The target is an aspartate transaminase from Hyphomicrobiales.

Target sequence: MTEGAKTFARRSELMARGLAKIPELQFTPPDGAFYAFIGVGNLIGRKTPDGTVLADDTAIAAYLLNEFGLSSVPGAAFGSPSFIRLSIAASDAELESACERLAKLVASLSK

Starting nanobody, numbered sequentially rather than by an antibody scheme: EVQLVESGGGVVQPGGSLRLSCVASRITISSTMFAWYRQTPGNQRDWLATIDFPSIAEYADSVKGRFTVSRDNAKNTVYLQMNSLRPEDTALYYCRDLNGNYWGQGTLVTVSS

Modelled complex:
């Protein structure tokens, strides 16, 4: 296994451990991919603090960027509704920060 | 398809102990990360513990020191040993395969006097 493949496997494990703490999100570690695919279907229909209903993955991705500063690609843009995509070509600290921002986003929502 | 079956739940008095089991089929657990969660009615599932495939464990503060996660690769089973149980530990307990994102059906733990 190449050194690059070991790095992405370790980052995938780091993401899996961080996202395990957010059971509302679905995560399957990618096998050698540069991206994490995060299922957000359980968040669809929830409300932000100002009462805005997050109707789809695009709204969730926008909310994540605008309020928590984390850029992602909504699944609608690549044919996988109810998912968002994050790059794992980032430092350990950046990946840990991404998990924290996702946790804050989920914690901010009400049913 | 992967199946996870929790068992070992039941009714126990405060201060008591239970050991939950999560038997996996159609996967080999030695290379798989697992986590335990619990859920009370009307609430989200709470993460409790994660065990990595070399048997390194991490715990939520609310259960650290009272709960221990372990694995038995020969039996393809992950365990949650719960000691010093309190009424607030009453919940439906789930195991989860973190690699494949599979959940069990849950096992009910009731702590009441």

All structures and binding effects described here were predicted by computation, and none was measured.

The first mutant carried E58M in CDR2 of the starting nanobody, which served as the parent. E58 formed a salt bridge with target K21. Computed binding went down sharply, and the mutant could not be placed reliably on the target. Methionine is about as long as glutamate but has no charge, so the likely cause was the loss of a partner for the lysine.

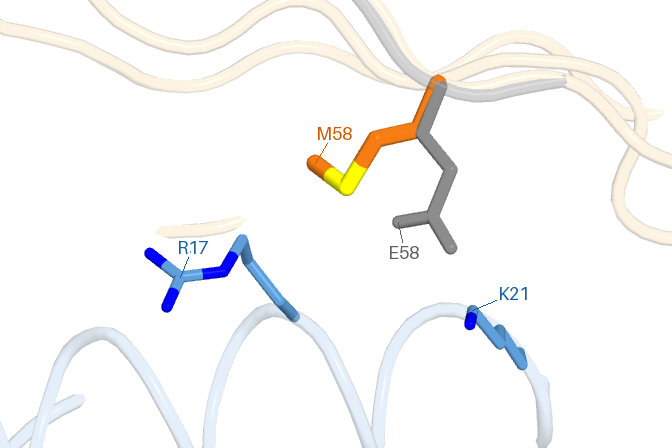
E58M laid onto the parent's pose near target R17 and K21, with the old side chain in gray, the new one in orange and target residues in blue. Each close-up shows one of several predicted models, with close polar atoms joined by dashes; only those that persist from model to model count as bonds in the text.

R96I/N99F changed two positions in CDR3. R96 made a hydrogen bond to the backbone of target L25, while N99 only grazed target T28 and P29. The pair was computed to be highly unfavorable, and its binding mode was uncertain. An isoleucine side chain cannot donate a hydrogen bond, which offers one explanation, but the bulky phenylalanine may also have contributed.

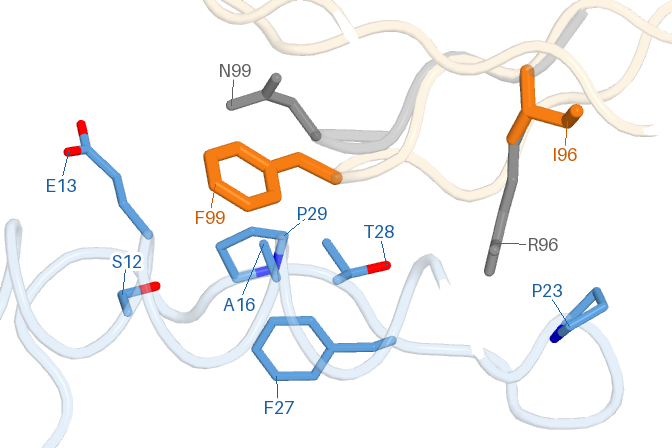
R96I/N99F superimposed on the parent's pose, with target residues including A16, P23, F27, T28 and P29.

In R96K/L98M, the arginine that bonded to target L25 was replaced together with L98, a CDR3 residue resting against target A20. This mutant underperformed in silico and gave no dependable model of the complex. Both edits were conservative, yet lysine lacks arginine's reach and its flat array of hydrogen bond donors, and methionine is more flexible than leucine. Either difference could have mattered.

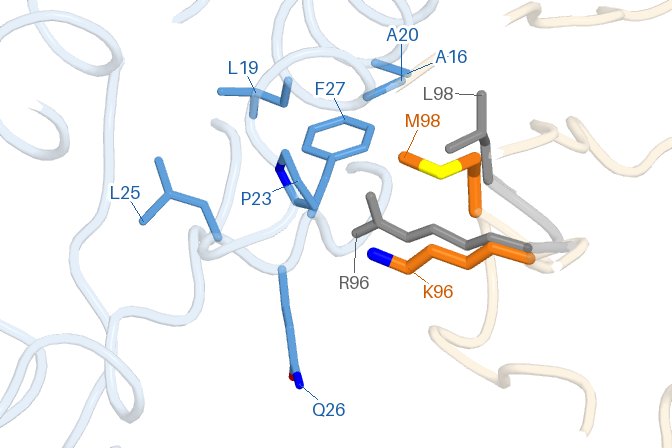
R96K/L98M with target A16, L19, A20, P23 and L25 to F27.

R96L/L98I put branched hydrocarbon side chains at the same two positions, which in the parent contacted the target's L25 backbone and A20, respectively. The modelled interaction got much weaker, with no clear placement of the nanobody. Leucine at 96 could not have kept the hydrogen bond, although this mutant alone could not separate the effects of its two edits.

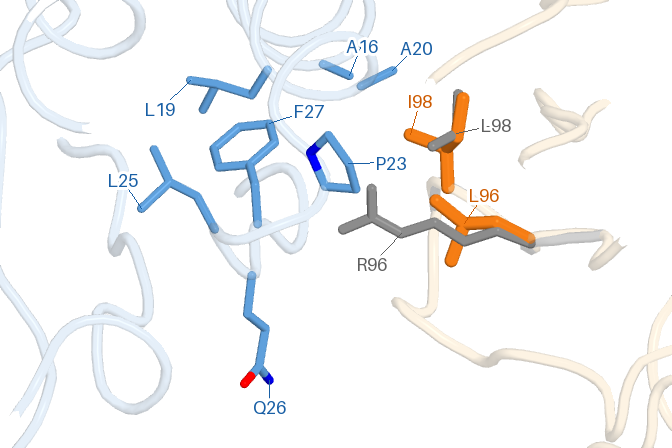
R96L/L98I overlaid on the parent's pose, with target residues including A16, A20, P23 and L25.

The edit D52E lengthened a CDR2 aspartate that formed a salt bridge with target R17. The mutant was expected to be a weaker binder, and its position on the target was unresolved. Because the charge was unchanged, the trouble may have lain in geometry: an extra methylene moves the carboxylate and gives the side chain more freedom to rotate.

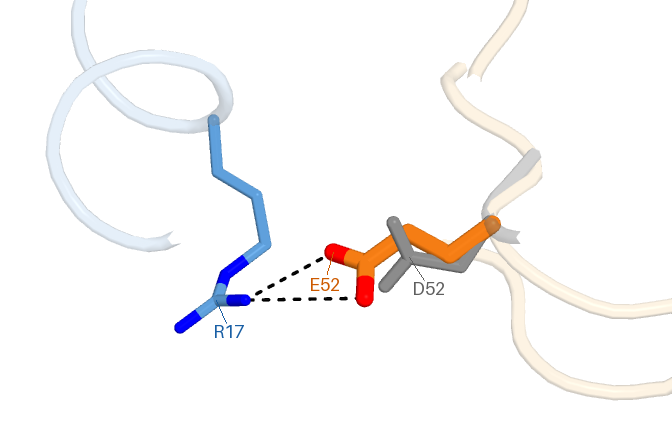
D52E beside target R17.

R96Y exchanged the nanobody's hydrogen bond donor to target L25 for an aromatic residue, with no accompanying edit. Computed binding fell steeply, and no trustworthy complex emerged. Changing position 96 was therefore enough by itself to disrupt the prediction. Tyrosine can donate a hydrogen bond, but its rigid ring probably could not deliver the hydroxyl to where the arginine had reached.

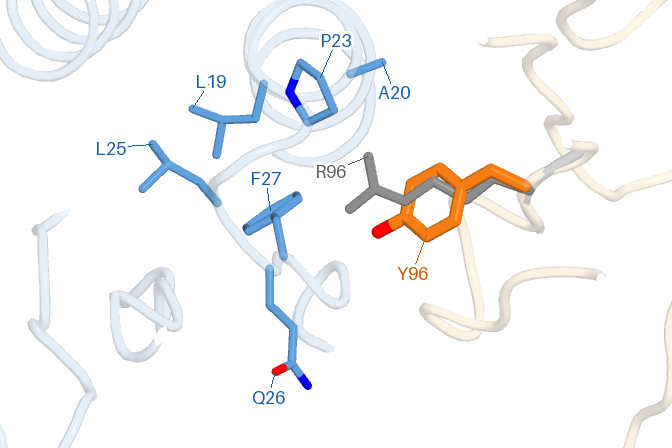
R96Y laid onto the parent's pose, with target L19, A20, P23 and L25 to F27.

Tyrosine was also tried in CDR2, where E58Y replaced the glutamate paired with target K21. The edit was computed to be strongly unfavorable and left the docking geometry in doubt. An aromatic ring can interact with a lysine's positive charge, but here it seemed no better a substitute than methionine. Both results suggested that position 58 needed an acid.

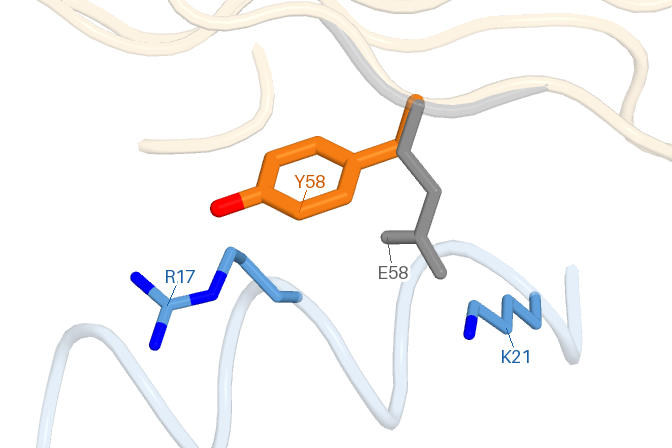
E58Y superimposed on the parent's pose near target R17 and K21.

L98I was then made alone, swapping the leucine that lay against target A20 for its isomer. This mutant outperformed the parent in silico by a wide margin and became the new parent. I98 touched target A16 as well as A20, and the nanobody's M33 gained contact with target R17. These alanines lie one helical turn apart and form a low, nonpolar patch, which a side chain branching closer to its backbone apparently fitted better. The result also pointed to R96L as the damaging edit in R96L/L98I.

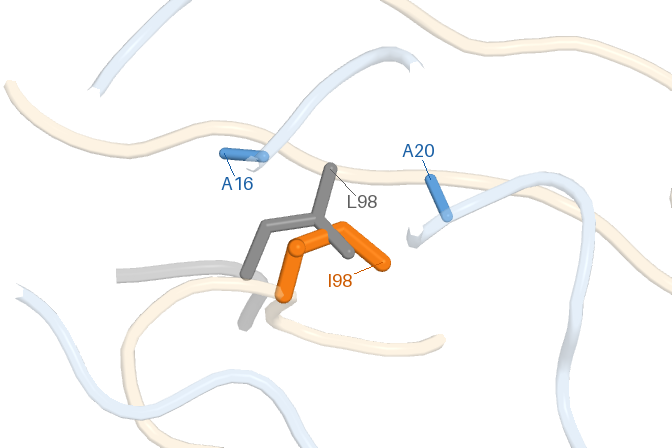
L98I with target A16 and A20.

I98P put proline in place of the isoleucine that now spanned target A16 and A20. Computed binding dropped a long way. P98 still touched A20 but no longer reached A16, and a new hydrogen bond from the nanobody's N101 to the backbone of target F27 did not compensate. Proline probably covered too little of the patch, and its ring may also have constrained CDR3 in an unsuitable shape.

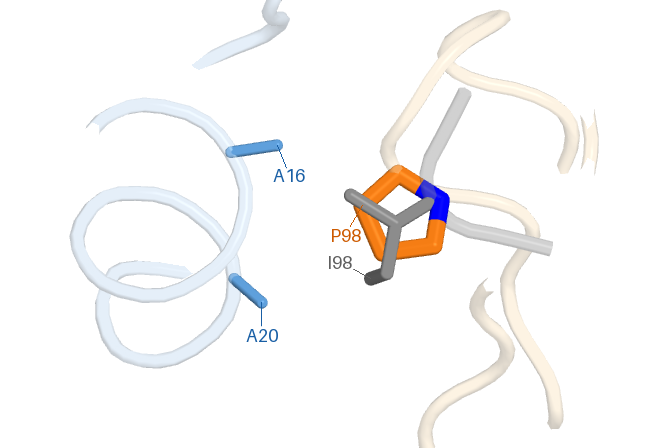
I98P with target A16 and A20.

With I98 retained, R96G removed the whole side chain that bonded to the target's L25 backbone. A much weaker binder was expected, and the model did not settle on a credible pose. Glycine adds no bulk, so crowding could not explain every loss at this position. The simpler inference was that arginine itself supplied something important, most likely its well-placed hydrogen bond.

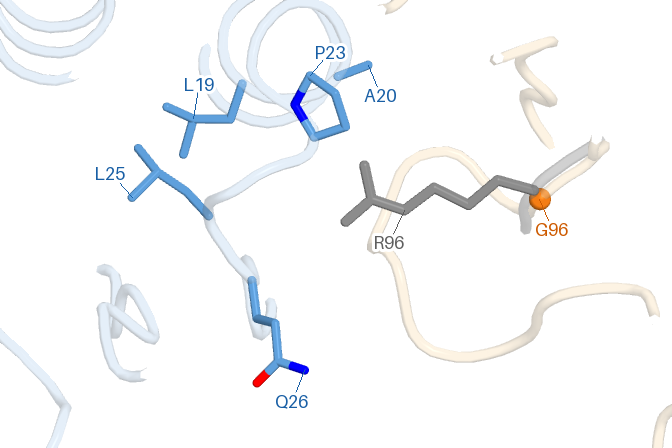
R96G with target L19, A20, P23, L25 and Q26.

In CDR1, M33V shortened a methionine that lay against target A16 and R17. The modelled interaction got weaker, and the edit was not kept. V33 held on to A16 but lost R17, while the nanobody's I98 picked up a contact with target F27. The shorter reach may have cost some packing in this parent, though the contacts alone did not settle the cause.

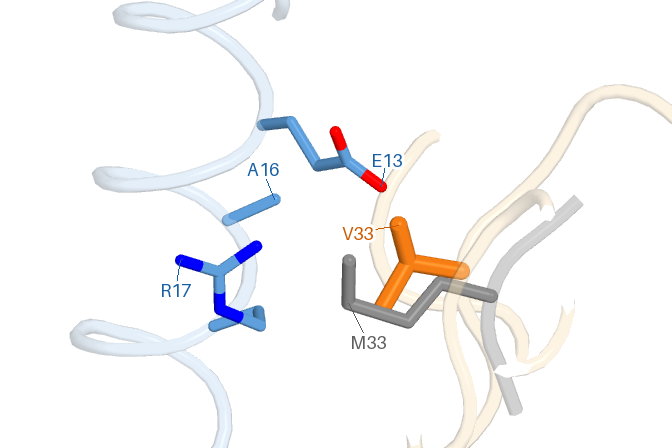
M33V with target E13, A16 and R17.

N101V replaced a CDR3 asparagine that sat against target Q26. The mutant badly underperformed the parent in silico. Valine still touched Q26, but elsewhere the framework residue Y37 stopped packing against target A20, and R96 lost its hydrogen bond to target L25. The damage thus appeared to be indirect. A nonpolar, β-branched residue may have shifted the loop enough to disturb contacts that other residues made.

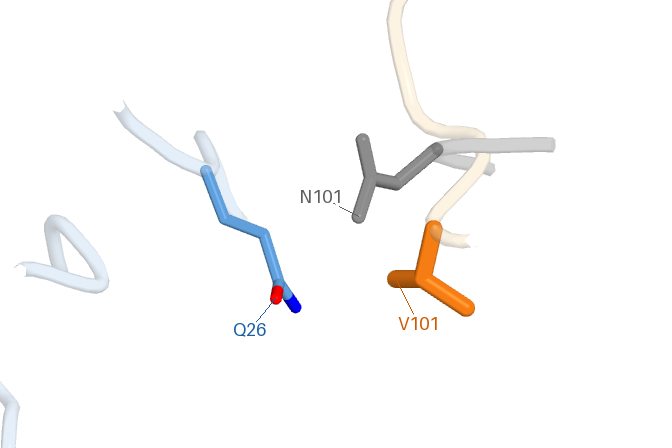
N101V beside target Q26.

E58D shortened the nanobody's acidic partner for target K21 by one methylene. Computed binding went up, and this mutant, carrying both L98I and E58D, became the parent. D58 formed the same salt bridge, so no new contact accounted for the gain. Aspartate has fewer rotatable bonds than glutamate and may have paid less to hold its charge in place.

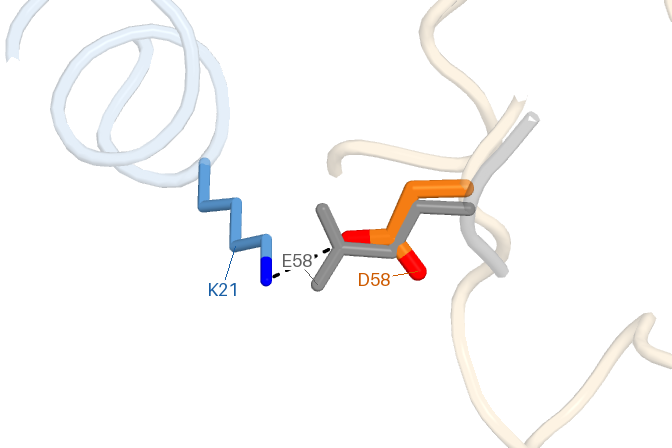
E58D beside target K21.

D58L/I98N made a charged position nonpolar and a nonpolar position polar. In the parent, D58 paired with target K21 and I98 lay against target A20. The combination was computed to be very unfavorable, and no reliable arrangement of the two proteins was found. Leucine could not form a salt bridge, and asparagine's amide would find little to bond with on an alanine side chain. Their separate costs remained unknown.

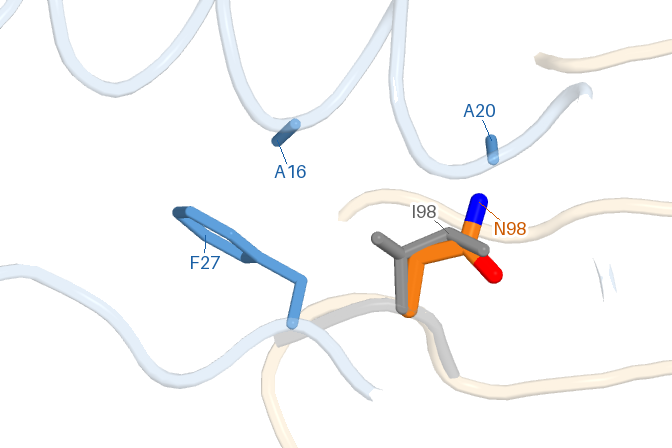
The I98N edit of D58L/I98N laid onto the parent's pose, with target A16, A20 and F27.

D52L removed the charge from an aspartate that paired with target R17 but also lay close to the like-charged target E13. Computed binding was essentially unchanged, so the parent stayed. L52 packed against R17, and the nanobody's D58 switched its salt bridge from K21 to R17, while framework Q44 lost contact with target E24. Relief of the repulsion from E13, together with the new packing, may have roughly offset what was lost. Unlike the acid at 58, the acid at 52 seemed dispensable.

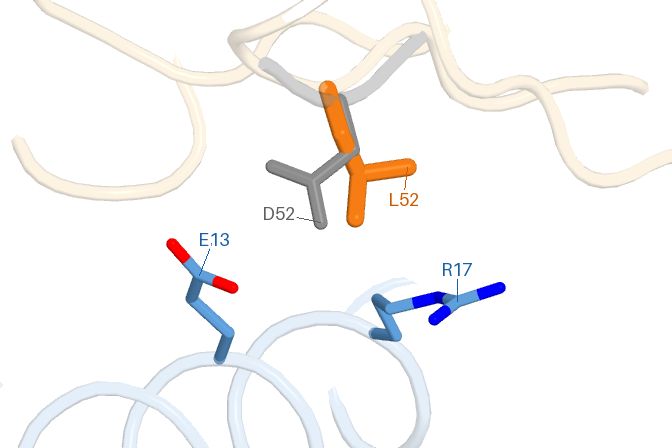
D52L with target E13 and R17.

M33V was tried again, now in the parent containing D58, where the methionine still touched target A16 and R17. This time the modelled interaction was about as strong as the parent's, and the edit was not adopted. As before, valine touched only A16. The same local change had given a different outcome, suggesting that the value of methionine's longer reach was modest or depended on the rest of the interface.

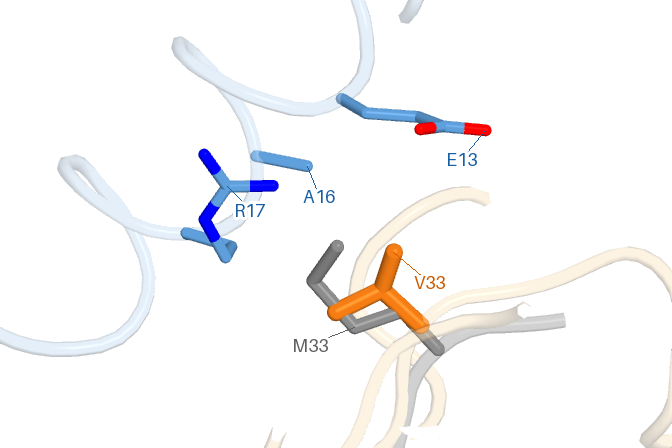
M33V in the D58 parent, with target E13, A16 and R17.

M33V/D52L combined two edits around target R17. M33 had packed against that arginine and A16, while D52 had paired with it close to target E13. The double mutant was expected to be a stronger binder and became the parent. V33 kept A16, L52 packed against both E13 and R17, and the nanobody's I56 also met R17. D58 again moved from K21 to R17, and the contact between Q44 and target E24 was lost.

Neither edit had helped alone in the same background, so the gain belonged to the pair. The smaller valine may have left room for L52 and I56 to settle against the hydrocarbon portion of the arginine while D58 satisfied its charge.

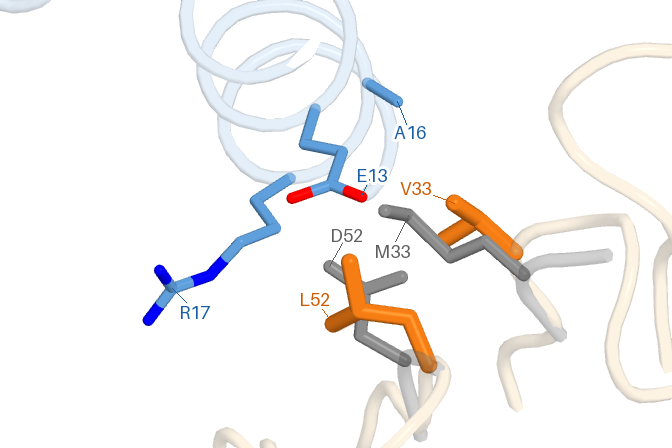
M33V/D52L with target E13, A16 and R17.

A35F introduced a large ring at a CDR1 alanine that made only slight contact with target A20. Computed binding went down markedly, and the mutant had no well-defined pose. The nanobody's Y37, W47 and I98 already surrounded A20, so there was probably no space for phenylalanine. A light contact did not necessarily signal a cavity to be filled.

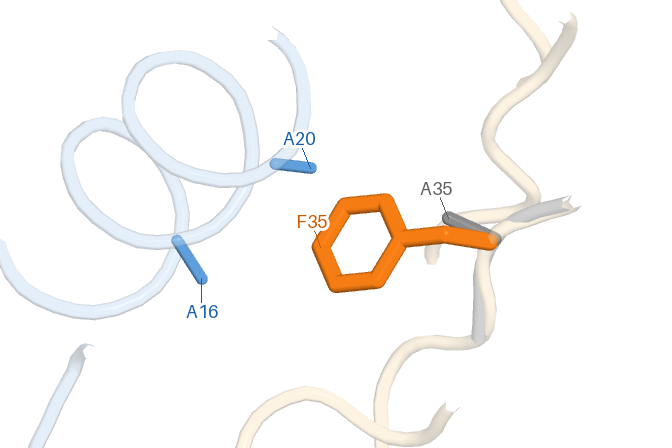
A35F overlaid on the parent's pose, with target A16 and A20.

L52D/N99F restored aspartate where leucine had packed against target E13 and R17, and enlarged the asparagine that now rested on target P29. The mutant underperformed in silico and was not carried forward. F99 touched target A16, F27 and P29, and the nanobody's F53 met E13. D52 regained its salt bridge with R17 but again lay near the negative E13, while I56 lost R17 and D58 returned to K21. Undoing the arrangement around R17 plausibly outweighed the added aromatic contacts, although the effect of N99F was never isolated.

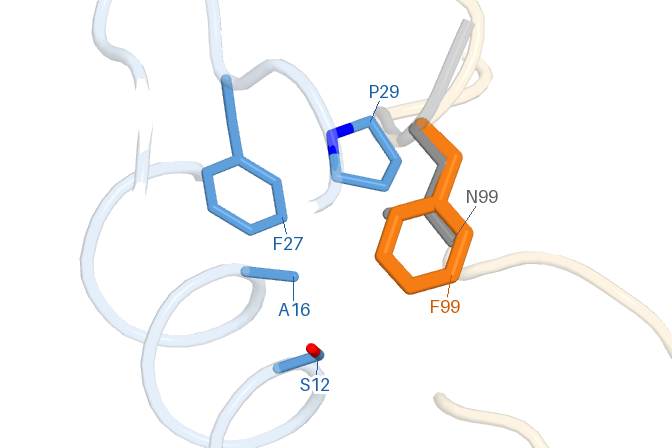
The N99F edit of L52D/N99F, with target S12, A16, F27 and P29.

The best design overall was M33V/D52L/E58D/L98I. It had a confidently modelled interface and was expected to be a much stronger binder than the starting nanobody.

Its sequence was: EVQLVESGGGVVQPGGSLRLSCVASRITISSTVFAWYRQTPGNQRDWLATILFPSIADYADSVKGRFTVSRDNAKNTVYLQMNSLRPEDTALYYCRDINGNYWGQGTLVTVSS

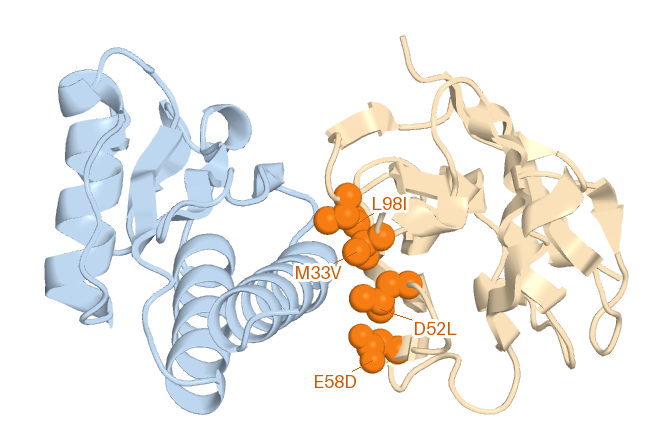
The whole final complex, with the target in pale blue, the nanobody in pale orange and the side chains that differ from the start as orange spheres.

On this target, the predictions favored close nonpolar packing over the helix face bearing A16 and A20. Isoleucine at binder position 98 served best, touching both alanines and target F27 in the final model. Framework residues, none of which was varied, completed the surface: Y37 bonded to the backbone of target A20, W47 lay against A20 and K21, and Y37, R45 and W103 packed around target P23. Beside this patch, the models favored arginine at 96 to bond with the target's L25 backbone, and asparagine at 101 against target Q26.

For the target's basic residues R17 and K21, the predictions favored an acid at binder position 58, with aspartate preferred to glutamate. Near target E13 they favored leucine at 52, provided that valine accompanied it at 33, so that nonpolar side chains flanked R17 while D58 paired with its charge. The changes to avoid, by the same predictions, were replacing R96, removing the charge at 58, and introducing glutamate at 52, proline at 98, valine at 101 or a bulky ring at 35.